Designing a nanobody against a carrier domain-containing protein

Target, a carrier domain-containing protein (possibly a single domain of it): MSDILKKLQPIFQDIFEDDELLITAESNAATVEDWDSLAHITLIFAIEQEFEIKFALGELEAMKNVGDMVELMQTKLSE

Starting nanobody, numbered sequentially along the chain: QWQLVESGGGLVQAGGSLRLSCTASGFTLSTYYVGWYRQTAGNEREWVAFIAINGNTLYADSVKGRFTISRDNAKNTVYLQMNSLKPEDTAVYYCAALRPRSLGGGGKNRYWGQGTPVTVSS

Predicted starting complex, target first:
């Protein structure tokens, strides 16, 4: 499990109120219960704050799962 | 008992303005992230605007420059000021609130309002 994916676990667990939630590279709104638009925007904001990064609208729309998110985050954090 | 209630919707002509209110009763909204969403018949709910606990805001591209979200913790209320309204803004508007586990010990972490209809006539 990548370092970024490990760091994402508590953020997801906090927002979904599920300490046993395990996010994988394949996780998305179809596989994670209660990942609605409210949770989605809240996650994006929380991640942007925690990692001090910004996602562009086009980048968000291109993401299909958490794996895509981690790859994008790796790029932004290397800059 | 514990609820999130939208108000301020109605009929307005294109180019006009409305201010929607989202008021919490039974709980304190200041520890919640708040978003506005809208839905037309037969379509999925679309995110419109978001205000964080610290006051930072985010907007959907379709409403940037026309809509403003704000928070008044003393009134336990979040507002959506909608200016330069277009017929395409016609929808039922919902507010929703989410409290992360780290800011609360128990109770509900999420609330959705029942919606307030907005009609923008051409």
């Amino acid at each position: 499990m990548s370092d970024i994916l490990k760091k994402l676990q508590p953020i997801f667990q906090d927002i979904f109120e599920d300490d046993e939630l395990l996010i994988t590279a394949e996780s998305n709104a179809a596989t994670v219960e209660d990942w609605d638009s409210l949770a989605h925007i809240t996650l994006i904001f929380a991640i942007e704050q925690e990692f001090e990064i910004k996602f562009a609208l086009g980048e968000l729309e291109a993401m299909k799962n958490v794996g895509d998110m981690v790859e994008l985050m790796q790029t932004k954090l290397s800059e | 008992q514990w609820q999130l209630v939208e108000s301020g919707g109605g009929l307005v002509q294109a180019g006009g303005s409305l201010r929607l209110s989202c008021t919490a009763s039974g709980f304190t909204l200041s520890t919640y992230y708040v978003g506005w969403y809208r839905q037309t018949a037969g379509n999925e709910r679309e995110w419109v605007a978001f205000i964080a606990i610290n006051g930072n805001t985010l907007y959907a591209d379709s409403v940037k420059g026309r809509f403003t979200i704000s928070r008044d913790n003393a009134k336990n209320t979040v507002y959506l000021q909608m200016n330069s309204l277009k017929p395409e803004d016609t929808a039922v508007y919902y507010c929703a609130a989410l409290r992360p586990r780290s800011l609360g010990g128990g109770g509900k972490n999420r609330y959705w309002g029942q919606g307030t209809p907005v009609t923008v006539s051409s």

The structures here were modelled, so every effect on binding is a prediction rather than a measurement.

1. The first change was L98->N in the binder's CDR3, where the leucine rested against target I15, L38 and A39. With this change, binding was likely to be far poorer than for the starting design, which remained the reference. The variant could not be placed on the target reliably. A polar amide was probably a bad match for that hydrophobic patch.

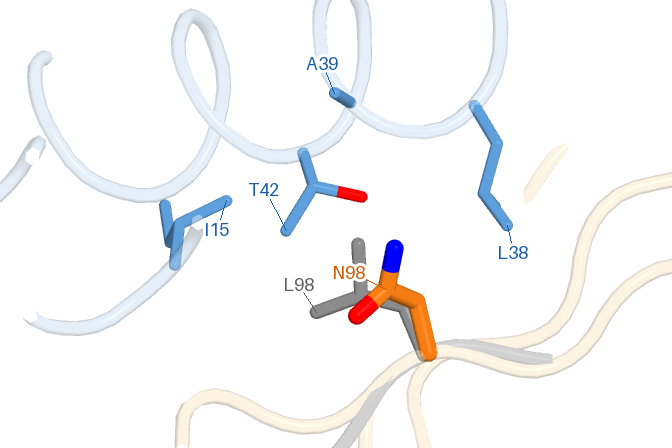
L98->N, with the old side chain in gray, the new one in orange, and target I15, L38, A39 and T42 in blue. Each close-up shows one of several predicted models, with close polar atoms joined by dashes; only those that persist from model to model count as bonds in the text.

2. P100->L replaced a CDR3 proline that only grazed target D14. When it was introduced, predicted binding declined, and the change was dropped. The leucine reached target I11, A46 and E50, and the binder shifted. Binder Y33 traded target T42 for Q49 and a hydrogen bond to E50, while binder Y37 left target S37 and binder N56 left target F45. Apparently the new contacts did not repay the cost of rearranging.

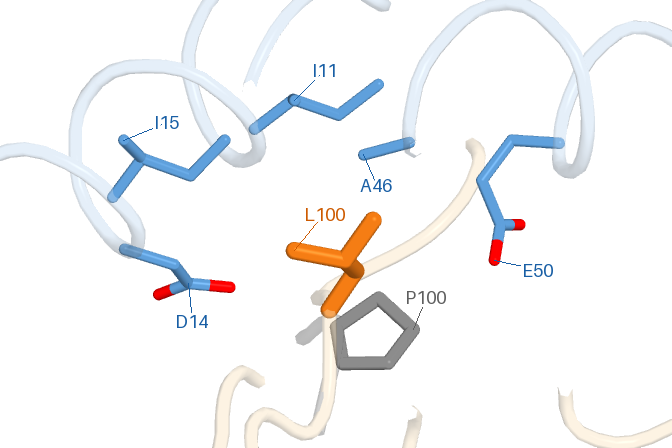
P100->L with target I11, D14, I15, A46 and E50.

3. A97->K put a lysine at the base of CDR3, where alanine had made marginal contact with target L38. This variant lost a great deal of predicted affinity and was set aside. No dependable bound arrangement emerged, perhaps because a long, charged side chain was hard to accommodate beside the target's leucine.

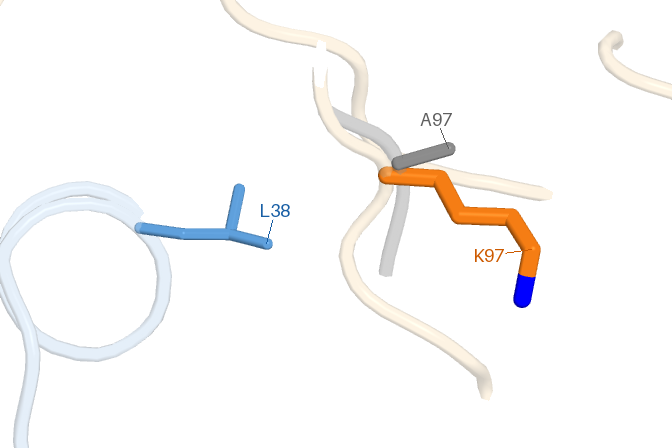
A97->K with target L38.

4. R101->Y changed a CDR3 arginine that lay against target D14 and E17, hydrogen-bonded to D14 through its backbone, and formed a salt bridge with target D19. The variant was predicted to bind about as tightly as the reference, so arginine stayed. Tyrosine kept everything but the salt bridge, suggesting that backbone bonds and packing mattered more than charge in this pose.

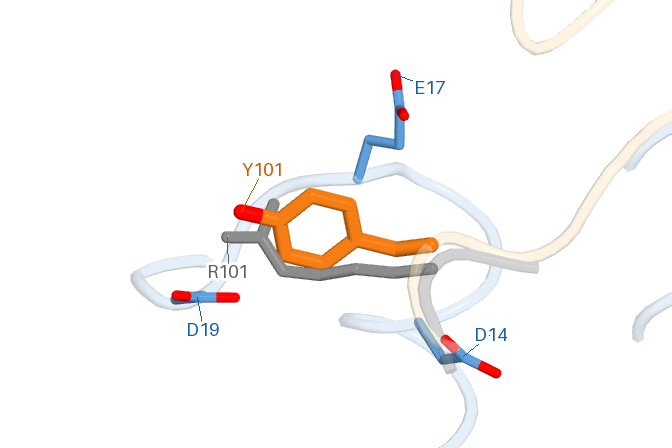
R101->Y with target D14, E17 and D19.

5. L58->I altered a CDR2 leucine that brushed target I41 and F45. With isoleucine there, binding was likely to be comparable, and the reference was unchanged. Only the light touch on F45 remained. Swapping similar hydrophobic residues at the edge of the interface presumably put little at stake.

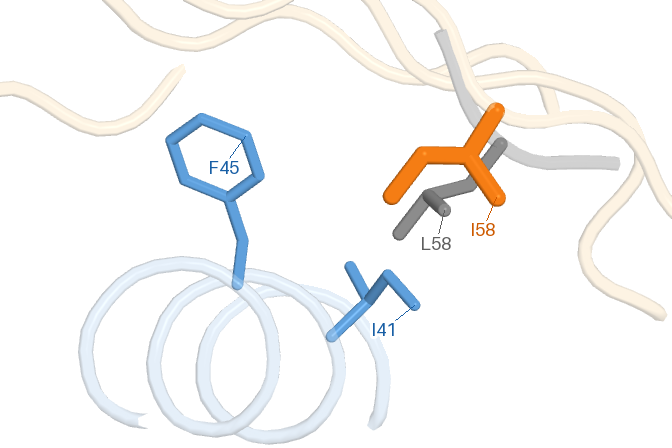
L58->I with target I41 and F45.

6. L98->Y placed an aromatic ring where the binder's leucine met target I15, L38 and A39. When it went in, predicted binding fell sharply, so leucine was retained. The variant had no convincing pose. The likely trouble was fit, since tyrosine is longer and more rigid and carries a hydroxyl that is costly to bury.

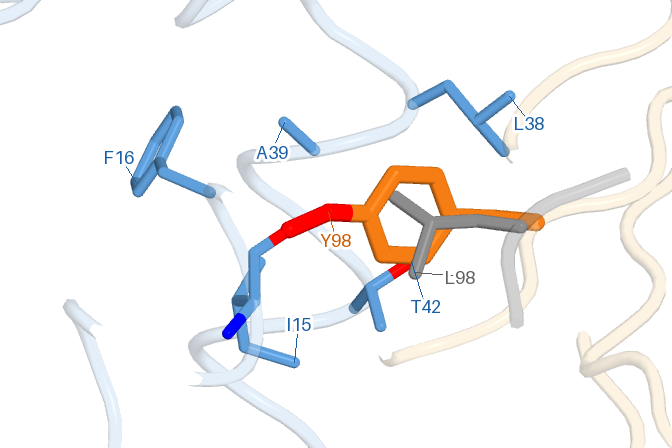
L98->Y with target I15, F16, L38, A39 and T42.

7. L103->Y changed a CDR3 leucine that had no consistent contact with the target. This variant gained predicted affinity and became the reference. The tyrosine made no lasting contact either, so the contacts did not explain the gain. An effect on the loop's shape was one possibility.

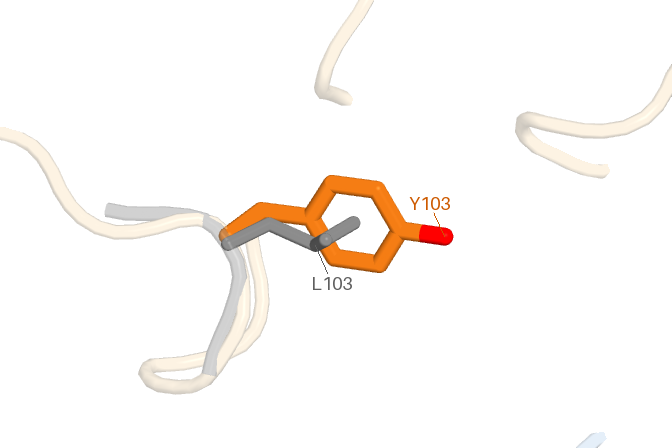
L103->Y, with no target residue close enough to be drawn.

8. S102->R, made on the binder now carrying Y103, replaced a CDR3 serine that hydrogen-bonded to target D14 through both backbone and side chain. The result was predicted to bind more loosely and was not kept. Arginine preserved the backbone bond and exchanged the other for a salt bridge to D14. A short, well-placed hydroxyl may have been worth more than a charge on a flexible chain.

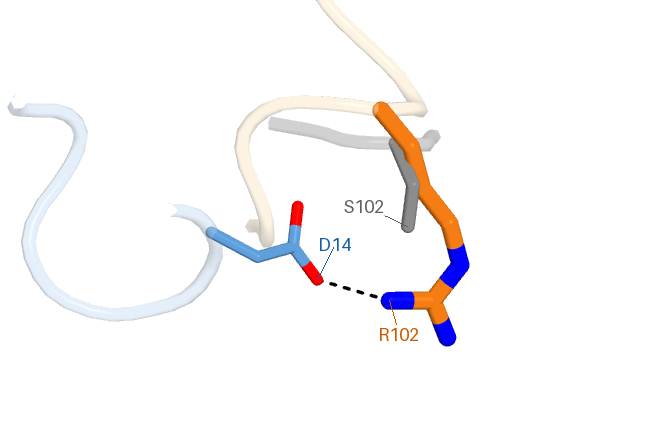
S102->R with target D14.

9. L98->Y was tried again, this time alongside Y103, with the leucine still seated on target I15, L38 and A39. With this change, binding was expected to be much poorer, and the reference stood. Again no reliable complex formed in the modelling, suggesting that Y103 had done nothing to make room for a ring here.

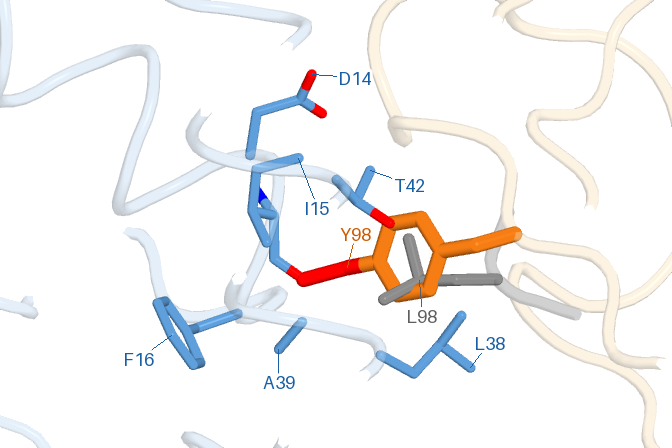
L98->Y with target D14, I15, F16, L38, A39 and T42.

10. P100->L was also repeated alongside Y103, again replacing a proline that just skimmed target D14. When it was introduced here, predicted binding improved, and the variant became the reference. The leucine settled against target E50 and the binder moved. Binder Y33 left target T42 for A46, Q49 and a hydrogen bond to E50, while binder Y37 let go of target S37. Only Y103 distinguished this design from variant 2, so the value of L100 depended on it, possibly because the tyrosine supported the shifted pose.

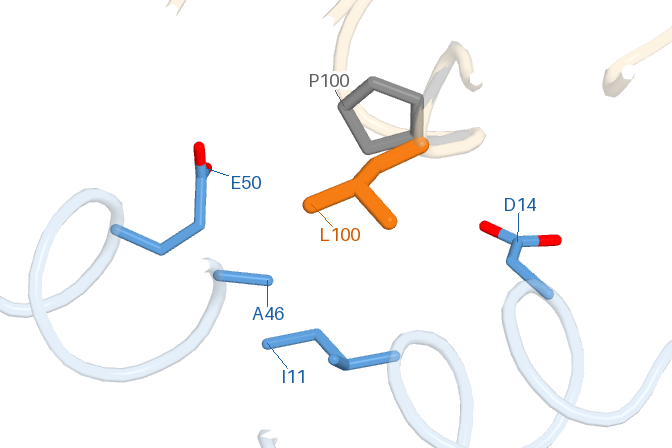
P100->L with target I11, D14, A46 and E50.

11. A52->G, made on the reference carrying L100 and Y103, removed a CDR2 methyl group that nestled against target F45 and Q49. The variant suffered a large loss of predicted affinity and was discarded. It had no trustworthy pose. Glycine may have both left a gap at the interface and loosened CDR2.

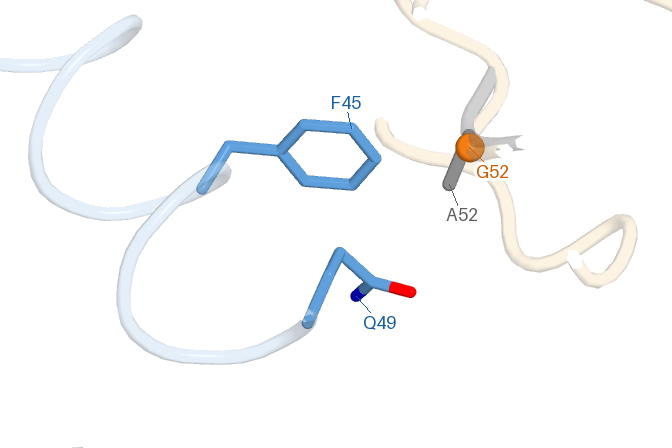
A52->G with target F45 and Q49.

12. L98->H replaced a leucine that, in the shifted pose, only lightly touched target D14, I15 and T42. This binder was predicted to hold the target far more loosely, so leucine stayed. No clear binding mode was found. Such faint contacts hardly accounted for the drop, which hinted that L98 also helped shape CDR3.

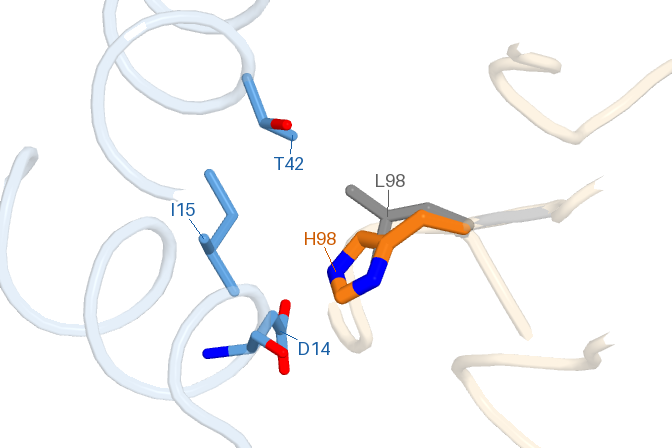
L98->H with target D14, I15 and T42.

13. N54->D added a negative charge to CDR2, where asparagine had grazed target Q49. With aspartate there, binding was likely to be far poorer, and the change was rejected. The light contact persisted, but binder Y33 lost its hydrogen bond to target E50, and target Q49 lost its packing with binder A52 and its hydrogen bond with binder N56. New contacts with target I15, L38 and F45 evidently did not compensate. Repulsion from the acidic surface around target E50 was a plausible cause.

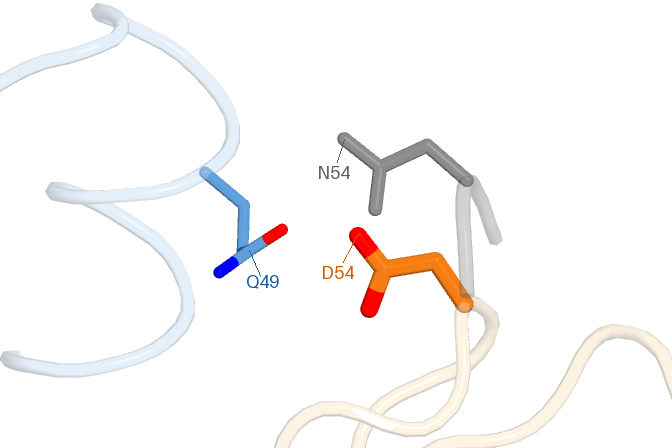
N54->D with target Q49.

14. L98->N was revisited in the current reference, where the leucine lay just within reach of target D14, I15 and T42. When it was introduced, predicted binding declined steeply, and it was not carried forward. The variant again lacked a credible pose. Asparagine, histidine and tyrosine had all fared badly despite their different sizes, pointing to a need for leucine's shape and nonpolar character.

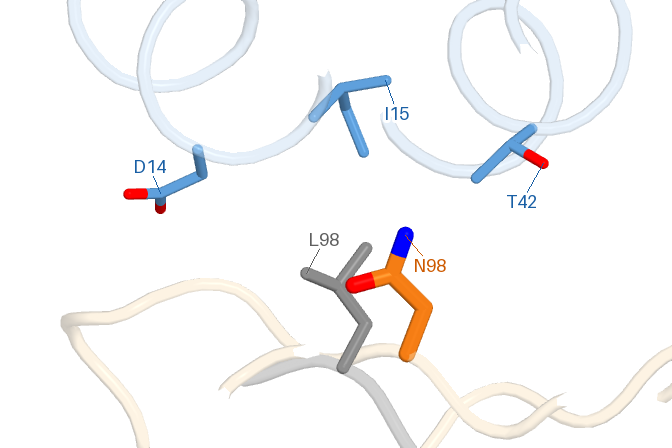
L98->N with target D14, I15 and T42.

15. R101->K changed an arginine that now lay against target P10 and D14, hydrogen-bonded to Q13 and D14, and formed salt bridges with D14 and D19. The lysine variant lost much of its predicted affinity and was dropped. It still touched D14 and paired with D19, but gave up P10, Q13 and the D14 salt bridge. Binder N56, Y103 and N109 also lost contacts. Arginine's broad, flat end group seemed to matter beyond its charge. Tyrosine, also flat, had been tolerated, though in the earlier pose.

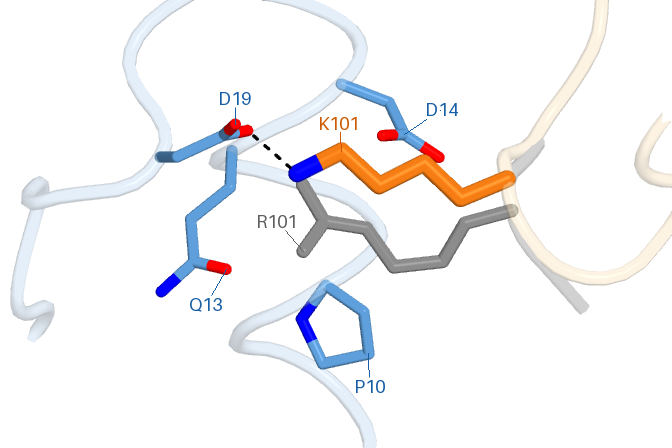
R101->K with target P10, Q13, D14 and D19.

16. F50->T shrank a CDR2 phenylalanine that covered target I41, T42 and F45. The variant was predicted to bind much more loosely, leaving the reference in place. Threonine still met I41 and F45, but the binder moved, and its Y33 returned to target T42 at the expense of A46, Q49 and E50. A small, polar residue probably could not support the reference pose on this largely hydrophobic surface.

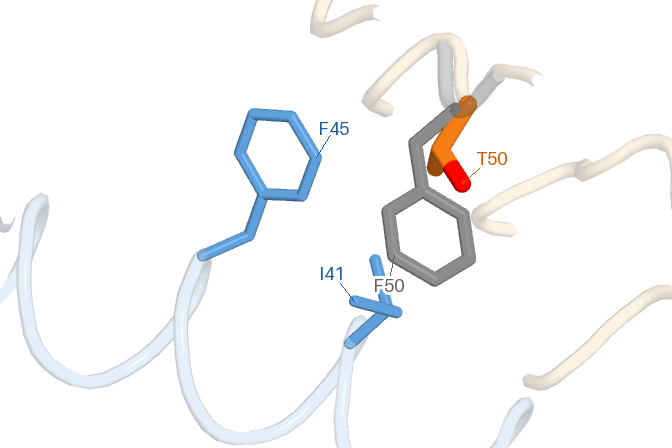
F50->T with target I41 and F45.

17. N109->T replaced a CDR3 asparagine that hydrogen-bonded to the backbone of target D14. With threonine there, binding was expected to be far poorer, so asparagine was kept. Threonine found no stable target contact, and binder R101 lost its hydrogen bond to target Q13. The shorter, branched side chain probably could not reach the target's backbone, leaving the loop less well anchored.

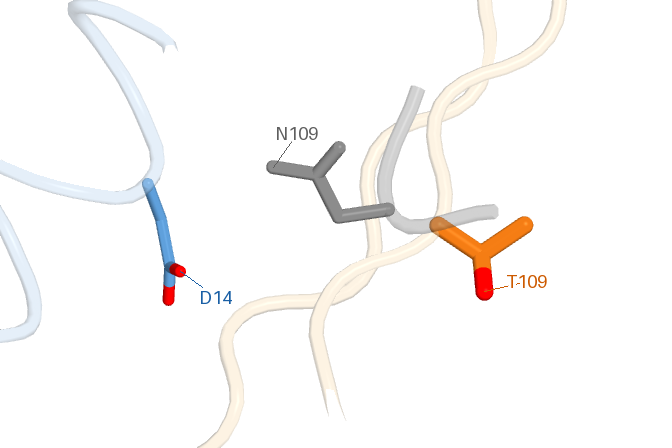
N109->T with target D14.

18. Y103->K replaced the CDR3 tyrosine, which in the shifted pose leaned on target E50 and hydrogen-bonded to it. When lysine was introduced, predicted binding dropped heavily, and tyrosine remained. The variant could not be positioned with any certainty. Although lysine can pair with glutamate, its charge apparently could not substitute for the ring's packing or its influence on the loop.

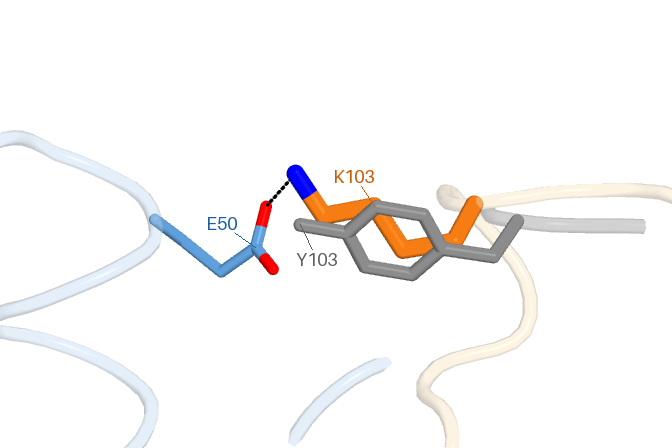
Y103->K with target E50.

19. F50->L put leucine in place of the CDR2 phenylalanine spanning target I41, T42 and F45. This variant gained predicted affinity and became the reference. Leucine retained only the contact with F45, while binder L100 picked up target I11. Since threonine had fared badly here, smaller size alone was not the explanation. Leucine may have kept enough hydrophobic bulk while letting CDR3 settle closer.

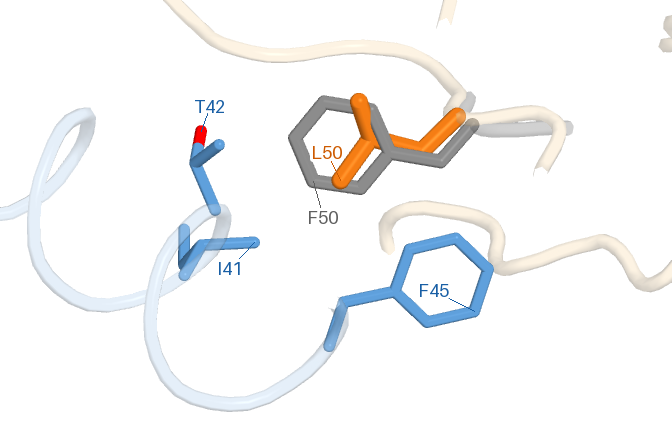
F50->L with target I41, T42 and F45.

The best design overall was variant 19, which combined F50->L, P100->L and L103->Y. It was predicted to bind far better than the starting nanobody, and its interface was modelled with confidence.

Final sequence: QWQLVESGGGLVQAGGSLRLSCTASGFTLSTYYVGWYRQTAGNEREWVALIAINGNTLYADSVKGRFTISRDNAKNTVYLQMNSLKPEDTAVYYCAALRLRSYGGGGKNRYWGQGTPVTVSS

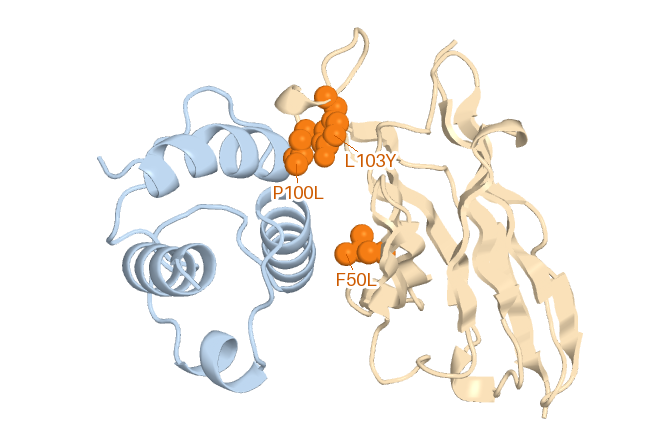
The final complex, with the target in pale blue, the binder in pale orange, and the side chains changed from the start as orange spheres.

Taken together, the predictions favored a binder that covered the target's hydrophobic L38, I41 and F45 with well-fitted side chains. Binder Y37 and W47 met the first two, while binder Y33, L50, A52 and L58 gathered around target F45. Binder position 50 did best with a medium-sized hydrophobic residue, and position 52 with its methyl group intact.

Around target Q49 and E50, they favored packing and neutral hydrogen bond donors, supplied by binder Y33, N56, L100 and Y103, with L100 helping only once Y103 was present. Along the acidic stretch from target D14 to D19, the final model used binder R101 and R110 for salt bridges and binder N109 for a hydrogen bond to the target's backbone.

The predictions argued against polar or aromatic replacements for binder L98, even where it hardly touched the target, and against aspartate at binder position 54 or threonine at 50 or 109. Nor was positive charge enough on this acidic target: lysine at binder positions 97, 101 and 103 and arginine at 102 all weakened predicted binding.